# Changes to a helical minibinder against a VapC9 PIN-like protein

The starting design is a 66-residue minibinder that lays two helices against a VapC9 PIN-like domain-containing protein from a Candidatus Bathyarchaeota archaeon. All structures and binding outcomes here come from a model's predictions, with nothing measured at the bench.

Target sequence: MMTYKNSSKVERSGKVVVFDTNILLFMVRKPSDIFAELEEIVKEPFVPVVLDVTLMEISKLTKSKSIKLKLNALTVYDFIIKKLQVVNFNKKNLSVDEAIYQFAIENNCIVVTGDKKLRQMLKHKGIKVICIKNRHLKEC

Starting design: QQSFNELVEEFQKDWKELAEVLRELIAALESGGDSEFFESFISNLTSAIVEIFQRFFKRLKKFYQQ

Here is the predicted structure of the unmutated complex.
């Protein structure tokens, strides 16, 4: 069932870049090279990661009754397993957004998200946030 | 209680969603996109098609049993 690398620690040195669920679902079907765009914005070696709780959220979406959401979630799942590092951040009583927030604070991450509330919270803590604008990644 | 029209509308909705995903995939491939996930996508698409017909049959069966 799960064939992903499961670690509570990022295995490479470099700036950690964390993705939320909705940004991944939006980006998988777009004709853009997200890693090339991230290189332009981040300008240093980086490690793209997803939290275990985010992967679990996507896994639940693969069972959606919406055909479109189901297919997009399956594609995102495959993308994560092949291209991203999965990090265990199993903190009890946290929502997925709260887990991303706490993880980013603890590890001084860059967060890629389209969630306005999460973005505002992260920026108040000095965490760099990357959003989608006009089908491209942009620092916001 | 489900009417015959509702049964047809649900089937049409599922089919429209499938068509939208196919258009997005074709657009990605035409842009010189990475086909790394192509085989996995085809398998998932096949499963989705089977599921659309299974949903239709299940609803049709309930309609005739009411």
């Amino acid at each position: 069932m799960m064939t992903y690398k499961n670690s509570s620690k990022v295995e490479r040195s470099g700036k950690v870049v964390v993705f939320d669920t909705n940004i991944l679902l939006f980006m998988v079907r777009k004709p853009s090279d997200i890693f090339a765009e991230l290189e332009e914005i981040v300008k240093e070696p980086f490690v793209p990661v997803v939290l275990d709780v985010t992967l679990m959220e996507i896994s639940k979406l693969t069972k959606s009754k919406s055909i479109k959401l189901k297919l997009n979630a399956l594609t995102v799942y495959d993308f994560i397993i092949k291209k991203l590092q999965v990090v265990n951040f199993n903190k009890k009583n946290l929502s997925v957004d709260e887990a991303i927030y706490q993880f980013a604070i603890e590890n001084n991450c860059i967060v890629v998200t389209g969630d306005k509330k999460l973005r505002q919270m992260l920026k108040h803590k000095g965490i760099k946030v990357i959003c989608i604008k006009n089908r491209h990644l942009k620092e916001c | 209680q489900q009417s015959f029209n509702e049964l047809v509308e649900e089937f049409q909705k599922d089919w429209k969603e499938l068509a939208e995903v196919l258009r997005e995939l074709i657009a990605a491939l035409e842009s010189g996109g990475d086909s790394e996930f192509f085989e996995s996508f085809i398998s998932n698409l096949t499963s989705a098609i089977v599921e659309i017909f299974q949903r239709f049959f299940k609803r049709l069966k309930k309609f005739y049993q009411q």

The binder covers a helical stretch of the target, where Ile67, Leu71, Leu74 and Phe79 offer nonpolar surface among several lysines and Asp78. Binder helix 1 meets the Ile67 end and reaches across to target Arg29. Helix 2 runs from target Lys83 back to Lys65. Each design is compared with its parent, the best design so far.

## Design 1: Glu24Tyr + Arg55Trp

Glu24 lies against target Arg29 and forms a salt bridge with Lys68, while Arg55 hydrogen-bonds to the backbone of target Lys65. With aromatics at both positions, the design is inferior by the score. The model cannot place it reliably, perhaps because the rings reproduce neither polar link.

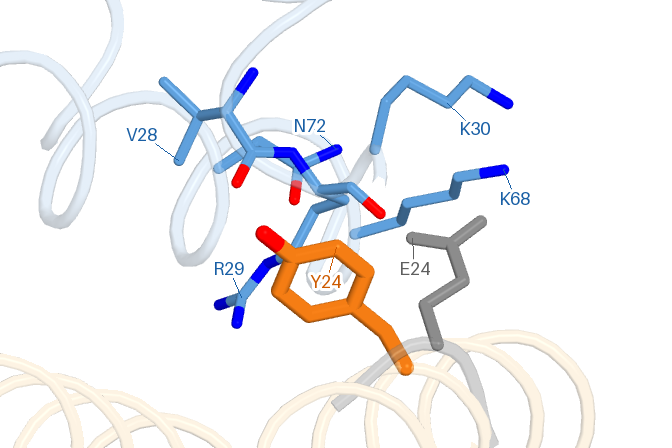
Glu24Tyr laid onto the parent's pose near target Arg29 and Lys68, with the old side chain gray, the new one orange and target residues blue. Here and below, any dashes link polar atoms that lie close in one sampled model; the text follows the consensus of the predictions, so the two can differ.

## Design 2: Glu20Trp + Arg55Tyr

Glu20 also pairs with target Lys68, and Arg55 holds the Lys65 backbone. By the model, this design is less likely to bind. Its position is uncertain, and losing a charge pair or a backbone bond could account for that.

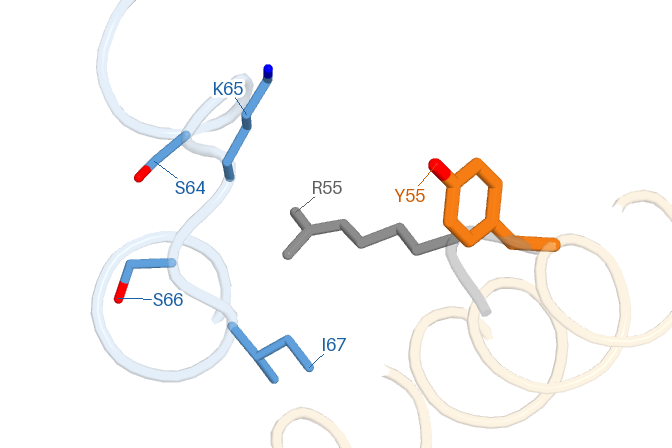
Arg55Tyr beside target Ser64, Lys65, Ser66 and Ile67.

## Design 3: Glu17Ser + Phe37Arg + Arg55Glu

Glu17 hydrogen-bonds to target Ser66 and the backbone of Ile67 and Lys68. Phe37 rests on target Asp78 and Phe79, and Arg55 on Lys65. The result is inferior by the score, with no dependable pose to separate the three effects.

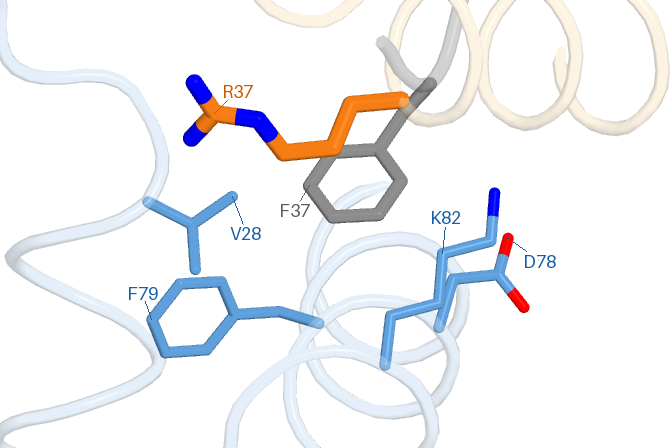
Phe37Arg laid onto the parent's pose near target Asp78, Phe79 and Lys82.

## Design 4: Asn44Leu + Arg55Asp

Asn44 touches target Leu74, and Arg55 bonds to the Lys65 backbone. The model finds this design less likely to bind and gives it no settled placement. Aspartate cannot donate arginine's hydrogen bond, which may matter, though Arg55 has not been replaced alone.

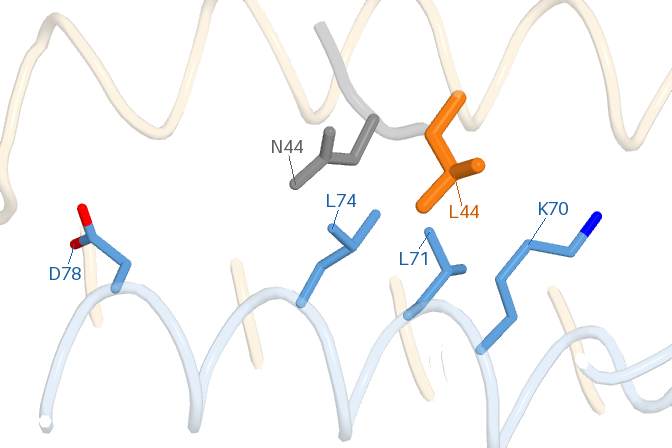
Asn44Leu near target Lys70, Leu71, Leu74 and Asp78.

## Design 5: Phe37Tyr + Phe41Arg

Phe37 sits on target Asp78 and Phe79, and Phe41 against Arg29. This design is far superior by the score and becomes the parent.

Tyr37 keeps the old contacts and adds target Lys82, Arg41 lies on Thr75, and binder Glu24 loses its bridge to Lys68. Both new side chains can hydrogen-bond, which may suit this partly polar surface better than bare rings, but their contributions cannot be separated.

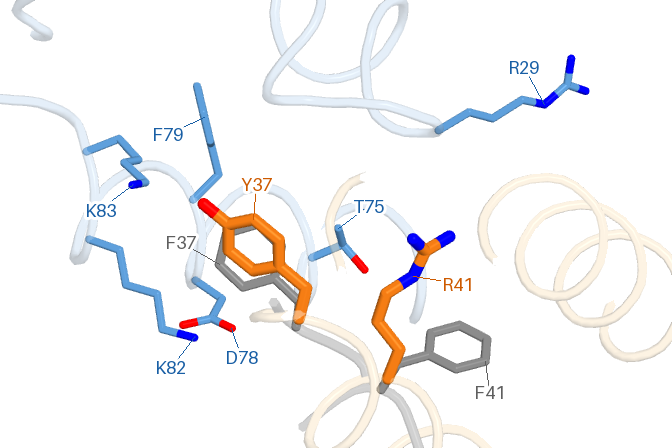
Phe37Tyr + Phe41Arg with target Arg29, Thr75, Asp78, Phe79 and Lys82.

## Design 6: Glu17Leu + Glu24Trp + Asp34Gln

Glu17 bonds to the target's Ser66 to Lys68 segment, Glu24 leans on Arg29, and loop residue Asp34 grazes target Lys30 to Ser32. Binding is far less likely, by the model, and no reliable pose emerges. Removing three acids that face a basic surface is a plausible cause.

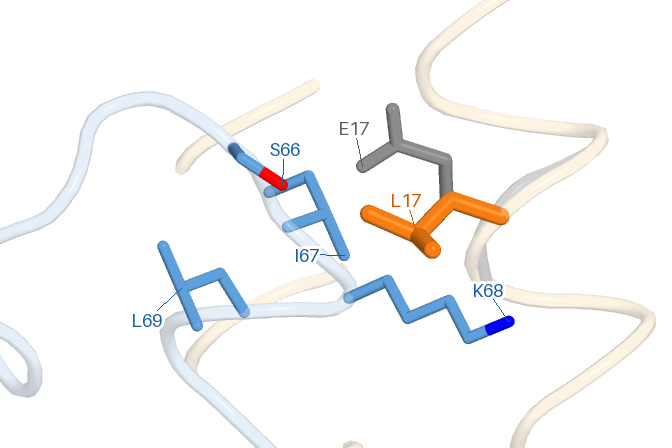
Glu17Leu laid onto the parent's pose beside target Ser66, Ile67 and Lys68.

## Design 7: Leu18Val + Glu24Asp + Glu51Phe

Leu18 only brushes target Ile67, Glu24 contacts Arg29, and Glu51 pairs with Lys70. The design is inferior by the score.

Val18 stays marginal and Asp24 gains a salt bridge to target Arg29, but Phe51 hardly reaches Lys70. Binder Tyr37 also leaves target Asp78 and Phe79. The lost Lys70 pair may outweigh the new bridge.

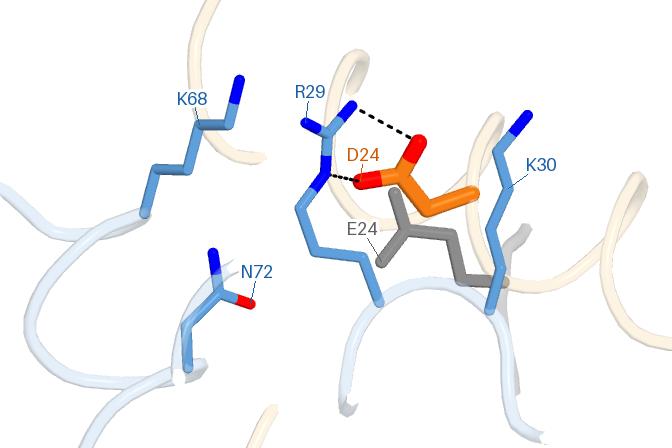
Glu24Asp near target Arg29, Lys30 and Lys68.

## Design 8: Glu20Tyr + Asp34Trp + Glu36Trp

Glu20 and Glu36 form salt bridges with target Lys68 and Lys83, respectively, while Asp34 skims the loop around target Pro31. By the model, the design is much less likely to bind.

Tyr20 lies on target Ile67 and Lys68, Trp36 lies on Phe79 and Lys83, and Trp34 makes little contact. The binder shifts and loses its Glu17 bonds to target Ser66 and Ile67. Aromatic packing seems a poor substitute for the charge pairs.

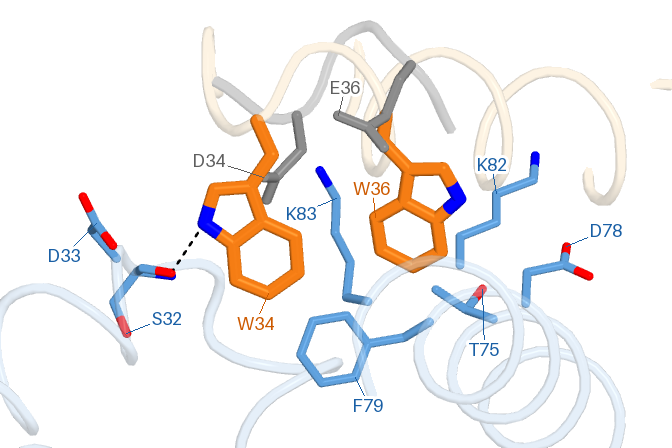
Asp34Trp + Glu36Trp with target Ser32, Asp33, Phe79 and Lys83.

## Design 9: Asp14Glu + Glu36Asp + Tyr37Leu

Asp14 touches target Ile67, Glu36 engages Lys82 and Lys83, and Tyr37 spans Asp78, Phe79 and Lys82. This combination is inferior by the score.

Both swapped acids keep their partners. Leu37 no longer reaches target Lys82, and binder Arg55 loses its backbone bond to Lys65, so either loss could be responsible.

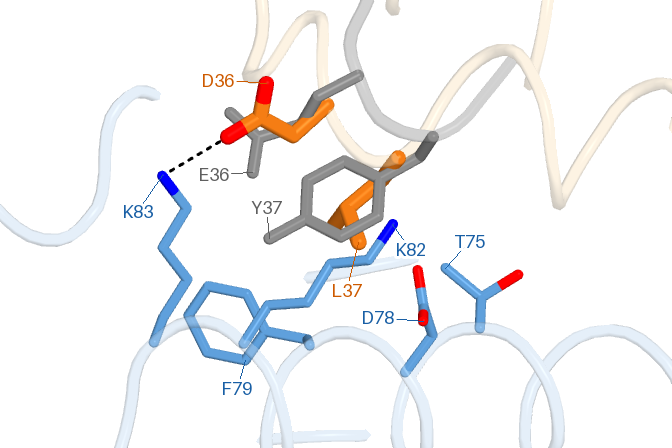
Glu36Asp + Tyr37Leu near target Asp78, Phe79, Lys82 and Lys83.

## Design 10: Ala28Asn + Asn44Phe + Arg55Lys

Ala28 is at the edge of target Arg29, Asn44 meets Leu74, and Arg55 contacts Lys65 and Ile67. The design is about level with the parent by the score and is not kept.

Asn28 bonds to the target's Arg29 backbone, and Phe44 covers Leu74, Thr75 and Asp78. Lys55 makes no lasting contact despite keeping the charge. Gains and losses may cancel.

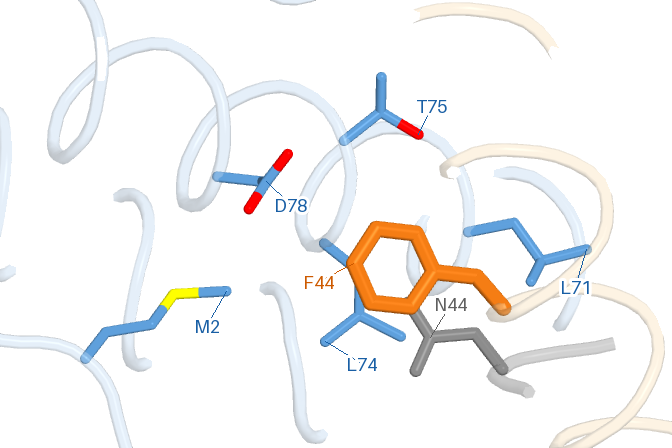
Asn44Phe beside target Leu71, Leu74, Thr75 and Asp78.

## Design 11: Glu17Gly + Asn44Ser

Glu17 hydrogen-bonds along target Ser66 to Lys68, and Asn44 rests on Leu74. The model makes this design far less likely to bind.

Both smaller residues scarcely meet the target, and binder Tyr37 swings from target Asp78, Phe79 and Lys82 toward Val28. Two contact points are weakened, apparently without enough in return.

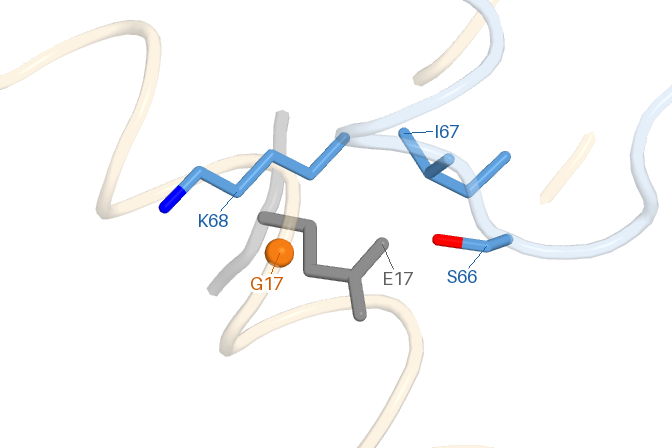
Glu17Gly beside target Ser66, Ile67 and Lys68.

## Design 12: Glu17Gly + Asn44Phe + Ala48Gly

Glu17 again holds the target's Ser66 to Lys68 segment, Asn44 touches Leu74, and Ala48 sits against Leu71. The design is superior by the score and becomes the parent, carrying all three changes forward.

The glycines make only faint contact, while Phe44 spreads over target Leu74, Thr75 and Asp78. Binder Tyr37 moves to bond with the target's Val28 backbone, and Glu36 gains a bridge to Lys82. Design 11 shares Gly17, so the difference from it lies at positions 44 and 48. The ring's broader coverage is a likely reason, though Gly48 may also help the helix settle.

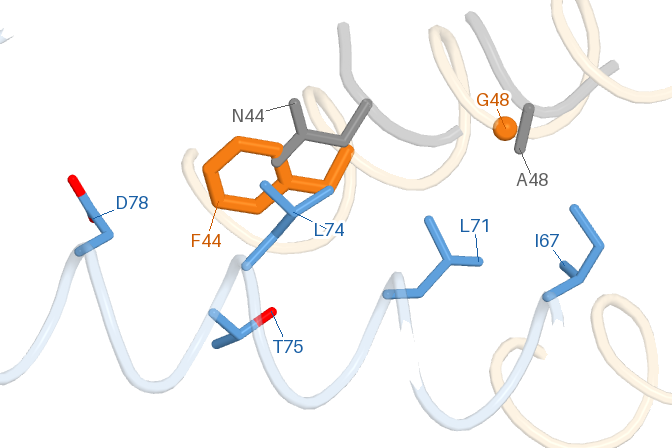
Asn44Phe + Ala48Gly with target Leu71, Leu74, Thr75 and Asp78.

## Design 13: Arg41Asn + Glu51Val + Arg55Gln

In the new parent, Arg41 hydrogen-bonds to target Asn72 and Thr75, Glu51 pairs with Lys70, and Arg55 bonds to the Lys65 backbone. The design is far inferior by the score and cannot be placed with confidence. Shorter, neutral side chains probably fail to maintain these links along helix 2.

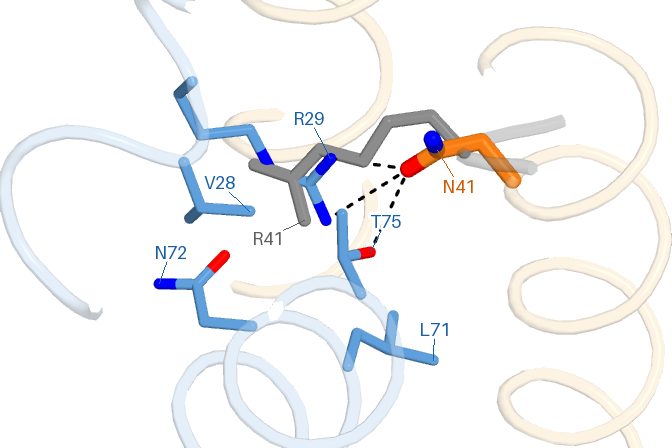
Arg41Asn near target Arg29, Asn72 and Thr75.

## Design 14: Val21Trp + Leu45Tyr + Gly48Ile

Val21 fits against target Lys68 and Leu71, while Leu45 and Gly48 lightly touch Leu71. By the model, binding is much less likely. No trustworthy pose is available, but three larger side chains around one leucine suggest crowding.

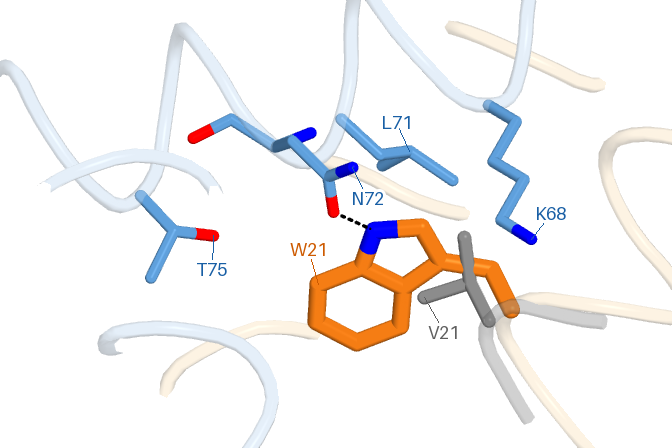
Val21Trp near target Lys68, Leu71, Asn72 and Thr75.

## Design 15: Asn5Asp + Gly33Glu

Asn5 has no stable contact with the target, and loop residue Gly33 grazes Pro31. The design proves far inferior by the score.

Asp5 stays out of contact, and Glu33 only skims target Pro31 to Asp33. Elsewhere, binder Arg41 loses its bond to target Thr75, and Glu36 its bridge to Lys82. The contacts at the changed positions do not explain so large a drop.

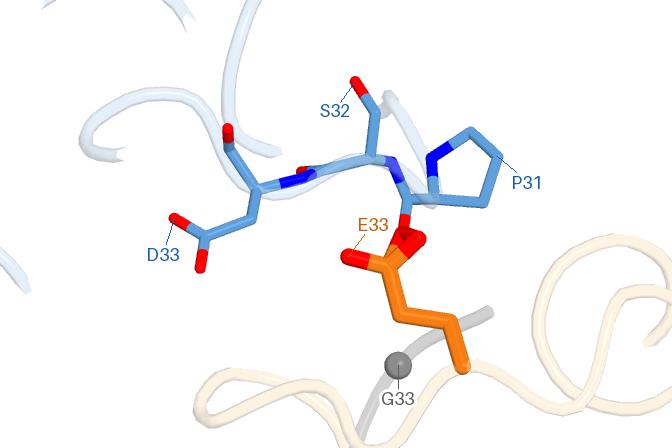
Gly33Glu near target Pro31, Ser32 and Asp33, with the parent laid onto the new pose.

## Design 16: Ala28Gly + Arg41Ile + Glu51Gln

Ala28 rests on target Pro31, Arg41 bonds to Asn72 and Thr75, and Glu51 bridges to Lys70. This design is far less likely to bind, by the model, and its pose is unresolved. Like Design 13, it removes both Arg41 and Glu51, suggesting that at least one is important.

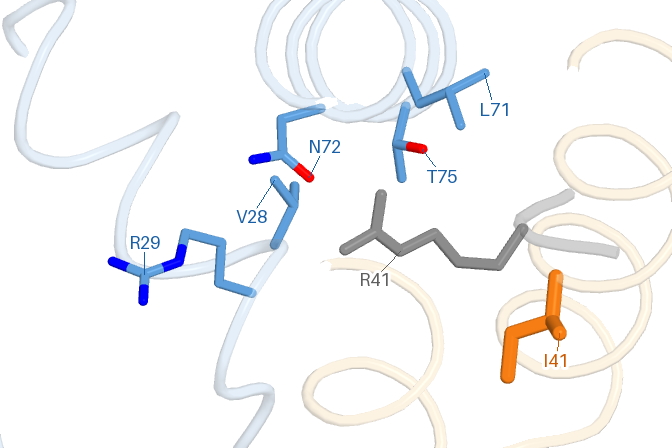
Arg41Ile laid onto the parent's pose near target Arg29, Asn72 and Thr75.

## Design 17: Glu24Gln + Ala28Asn

Glu24 forms a salt bridge with target Arg29, and Ala28 contacts Pro31. By the score, the design is inferior by a wide margin.

Gln24 still lies on target Arg29 but has no charge to pair with it. Asn28 makes only glancing contact, and binder Glu36 loses its bridge to target Lys83. The missing charge pairs are a likely cause.

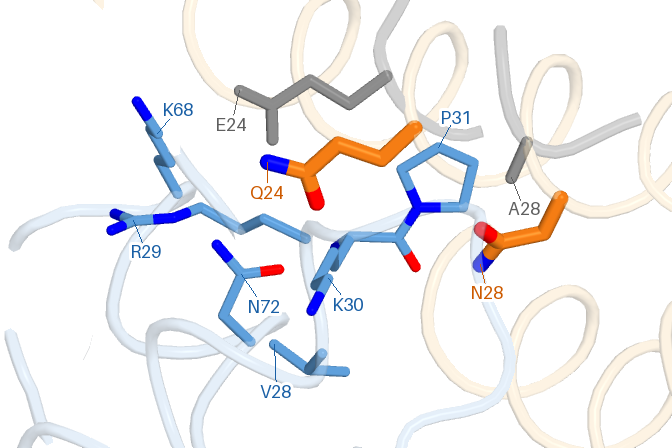
Glu24Gln + Ala28Asn with target Val28, Arg29, Lys30 and Pro31.

## Design 18: Lys16Glu + Ser40Lys

Lys16 has no regular target partner, and Ser40 hydrogen-bonds to target Asp78. The model finds the design about as likely to bind as the parent, which stays.

Glu16 also remains out of contact. Lys40 forms a salt bridge with target Asp78 but comes close to Lys82, whose repulsion may offset the gain.

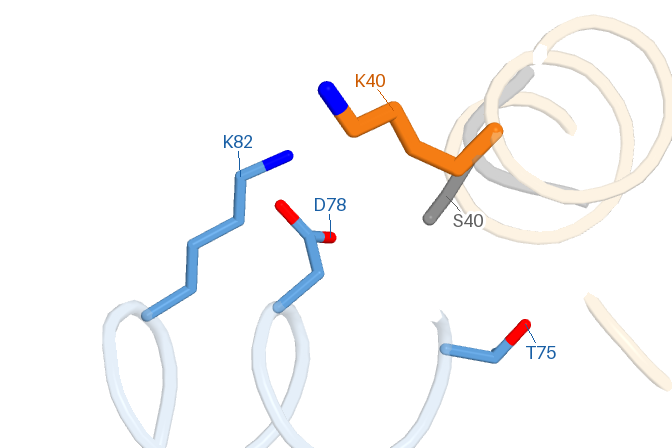
Ser40Lys near target Thr75, Asp78 and Lys82.

## Design 19: Ala27Glu + Gly33Glu

Ala27 makes no consistent contact, and Gly33 brushes target Pro31. The score is essentially unchanged, and neither change is kept.

Glu27 just reaches target Lys30 and Arg135. Glu33 hydrogen-bonds to target Ser32 but sits near the like-charged Asp33, possibly canceling the benefit. Glu33 is evidently tolerated here, so it alone may not explain Design 15.

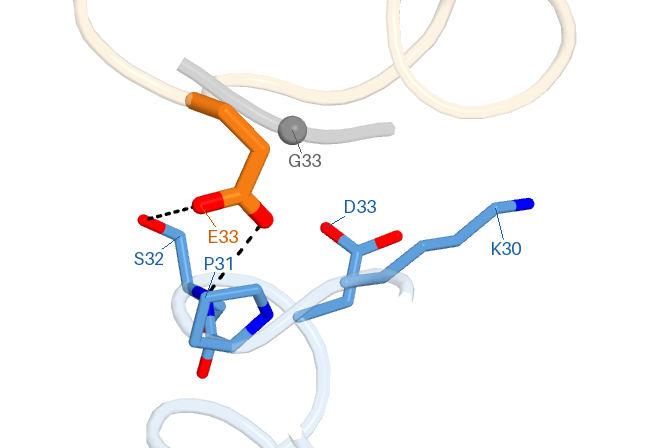
Gly33Glu beside target Lys30, Pro31, Ser32 and Asp33.

## The best design

Design 12 is the best overall, carrying Glu17Gly + Phe37Tyr + Phe41Arg + Asn44Phe + Ala48Gly. It is far superior to the starting design by the score, and its interface is predicted with confidence.

Final sequence: QQSFNELVEEFQKDWKGLAEVLRELIAALESGGDSEYFESRISFLTSGIVEIFQRFFKRLKKFYQQ

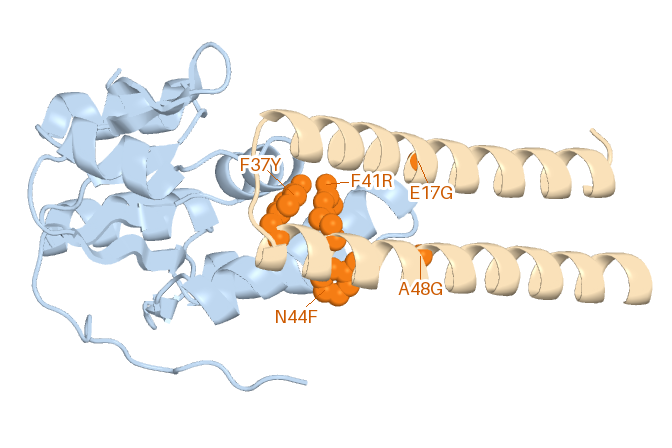
The final complex, with the target pale blue, the binder pale orange and side chains that differ from the start as orange spheres.

## What this target wants

The predictions favor acids facing the target's basic residues: binder Glu20 with Lys68, Glu24 with Arg29, Glu36 with Lys82 and Lys83, and Glu51 with Lys70. They also favor long hydrogen-bond donors, with binder Arg41 reaching target Asn72 and Thr75, and Arg55 reaching the Lys65 backbone.

Rings suit two binder positions. Tyr37 packs on target Val28 and Pro31 and bonds to the Val28 backbone, while Phe44 covers Leu74, Thr75 and Asp78. Compact residues at binder positions 21 and 48 leave room for target Leu71, and binder Asp14 and Ile52 lie against Ile67. Binder Glu17's hydrogen bonds are dispensable, at least alongside Phe44 and Gly48.

The model argues against replacing the paired acids with neutral or aromatic residues, shortening Arg41 or Arg55, and adding bulk around target Leu71. New charges beside like-charged target residues bring no predicted gain. Since every design combines changes, these preferences are inferred from patterns, and no single change is tested alone.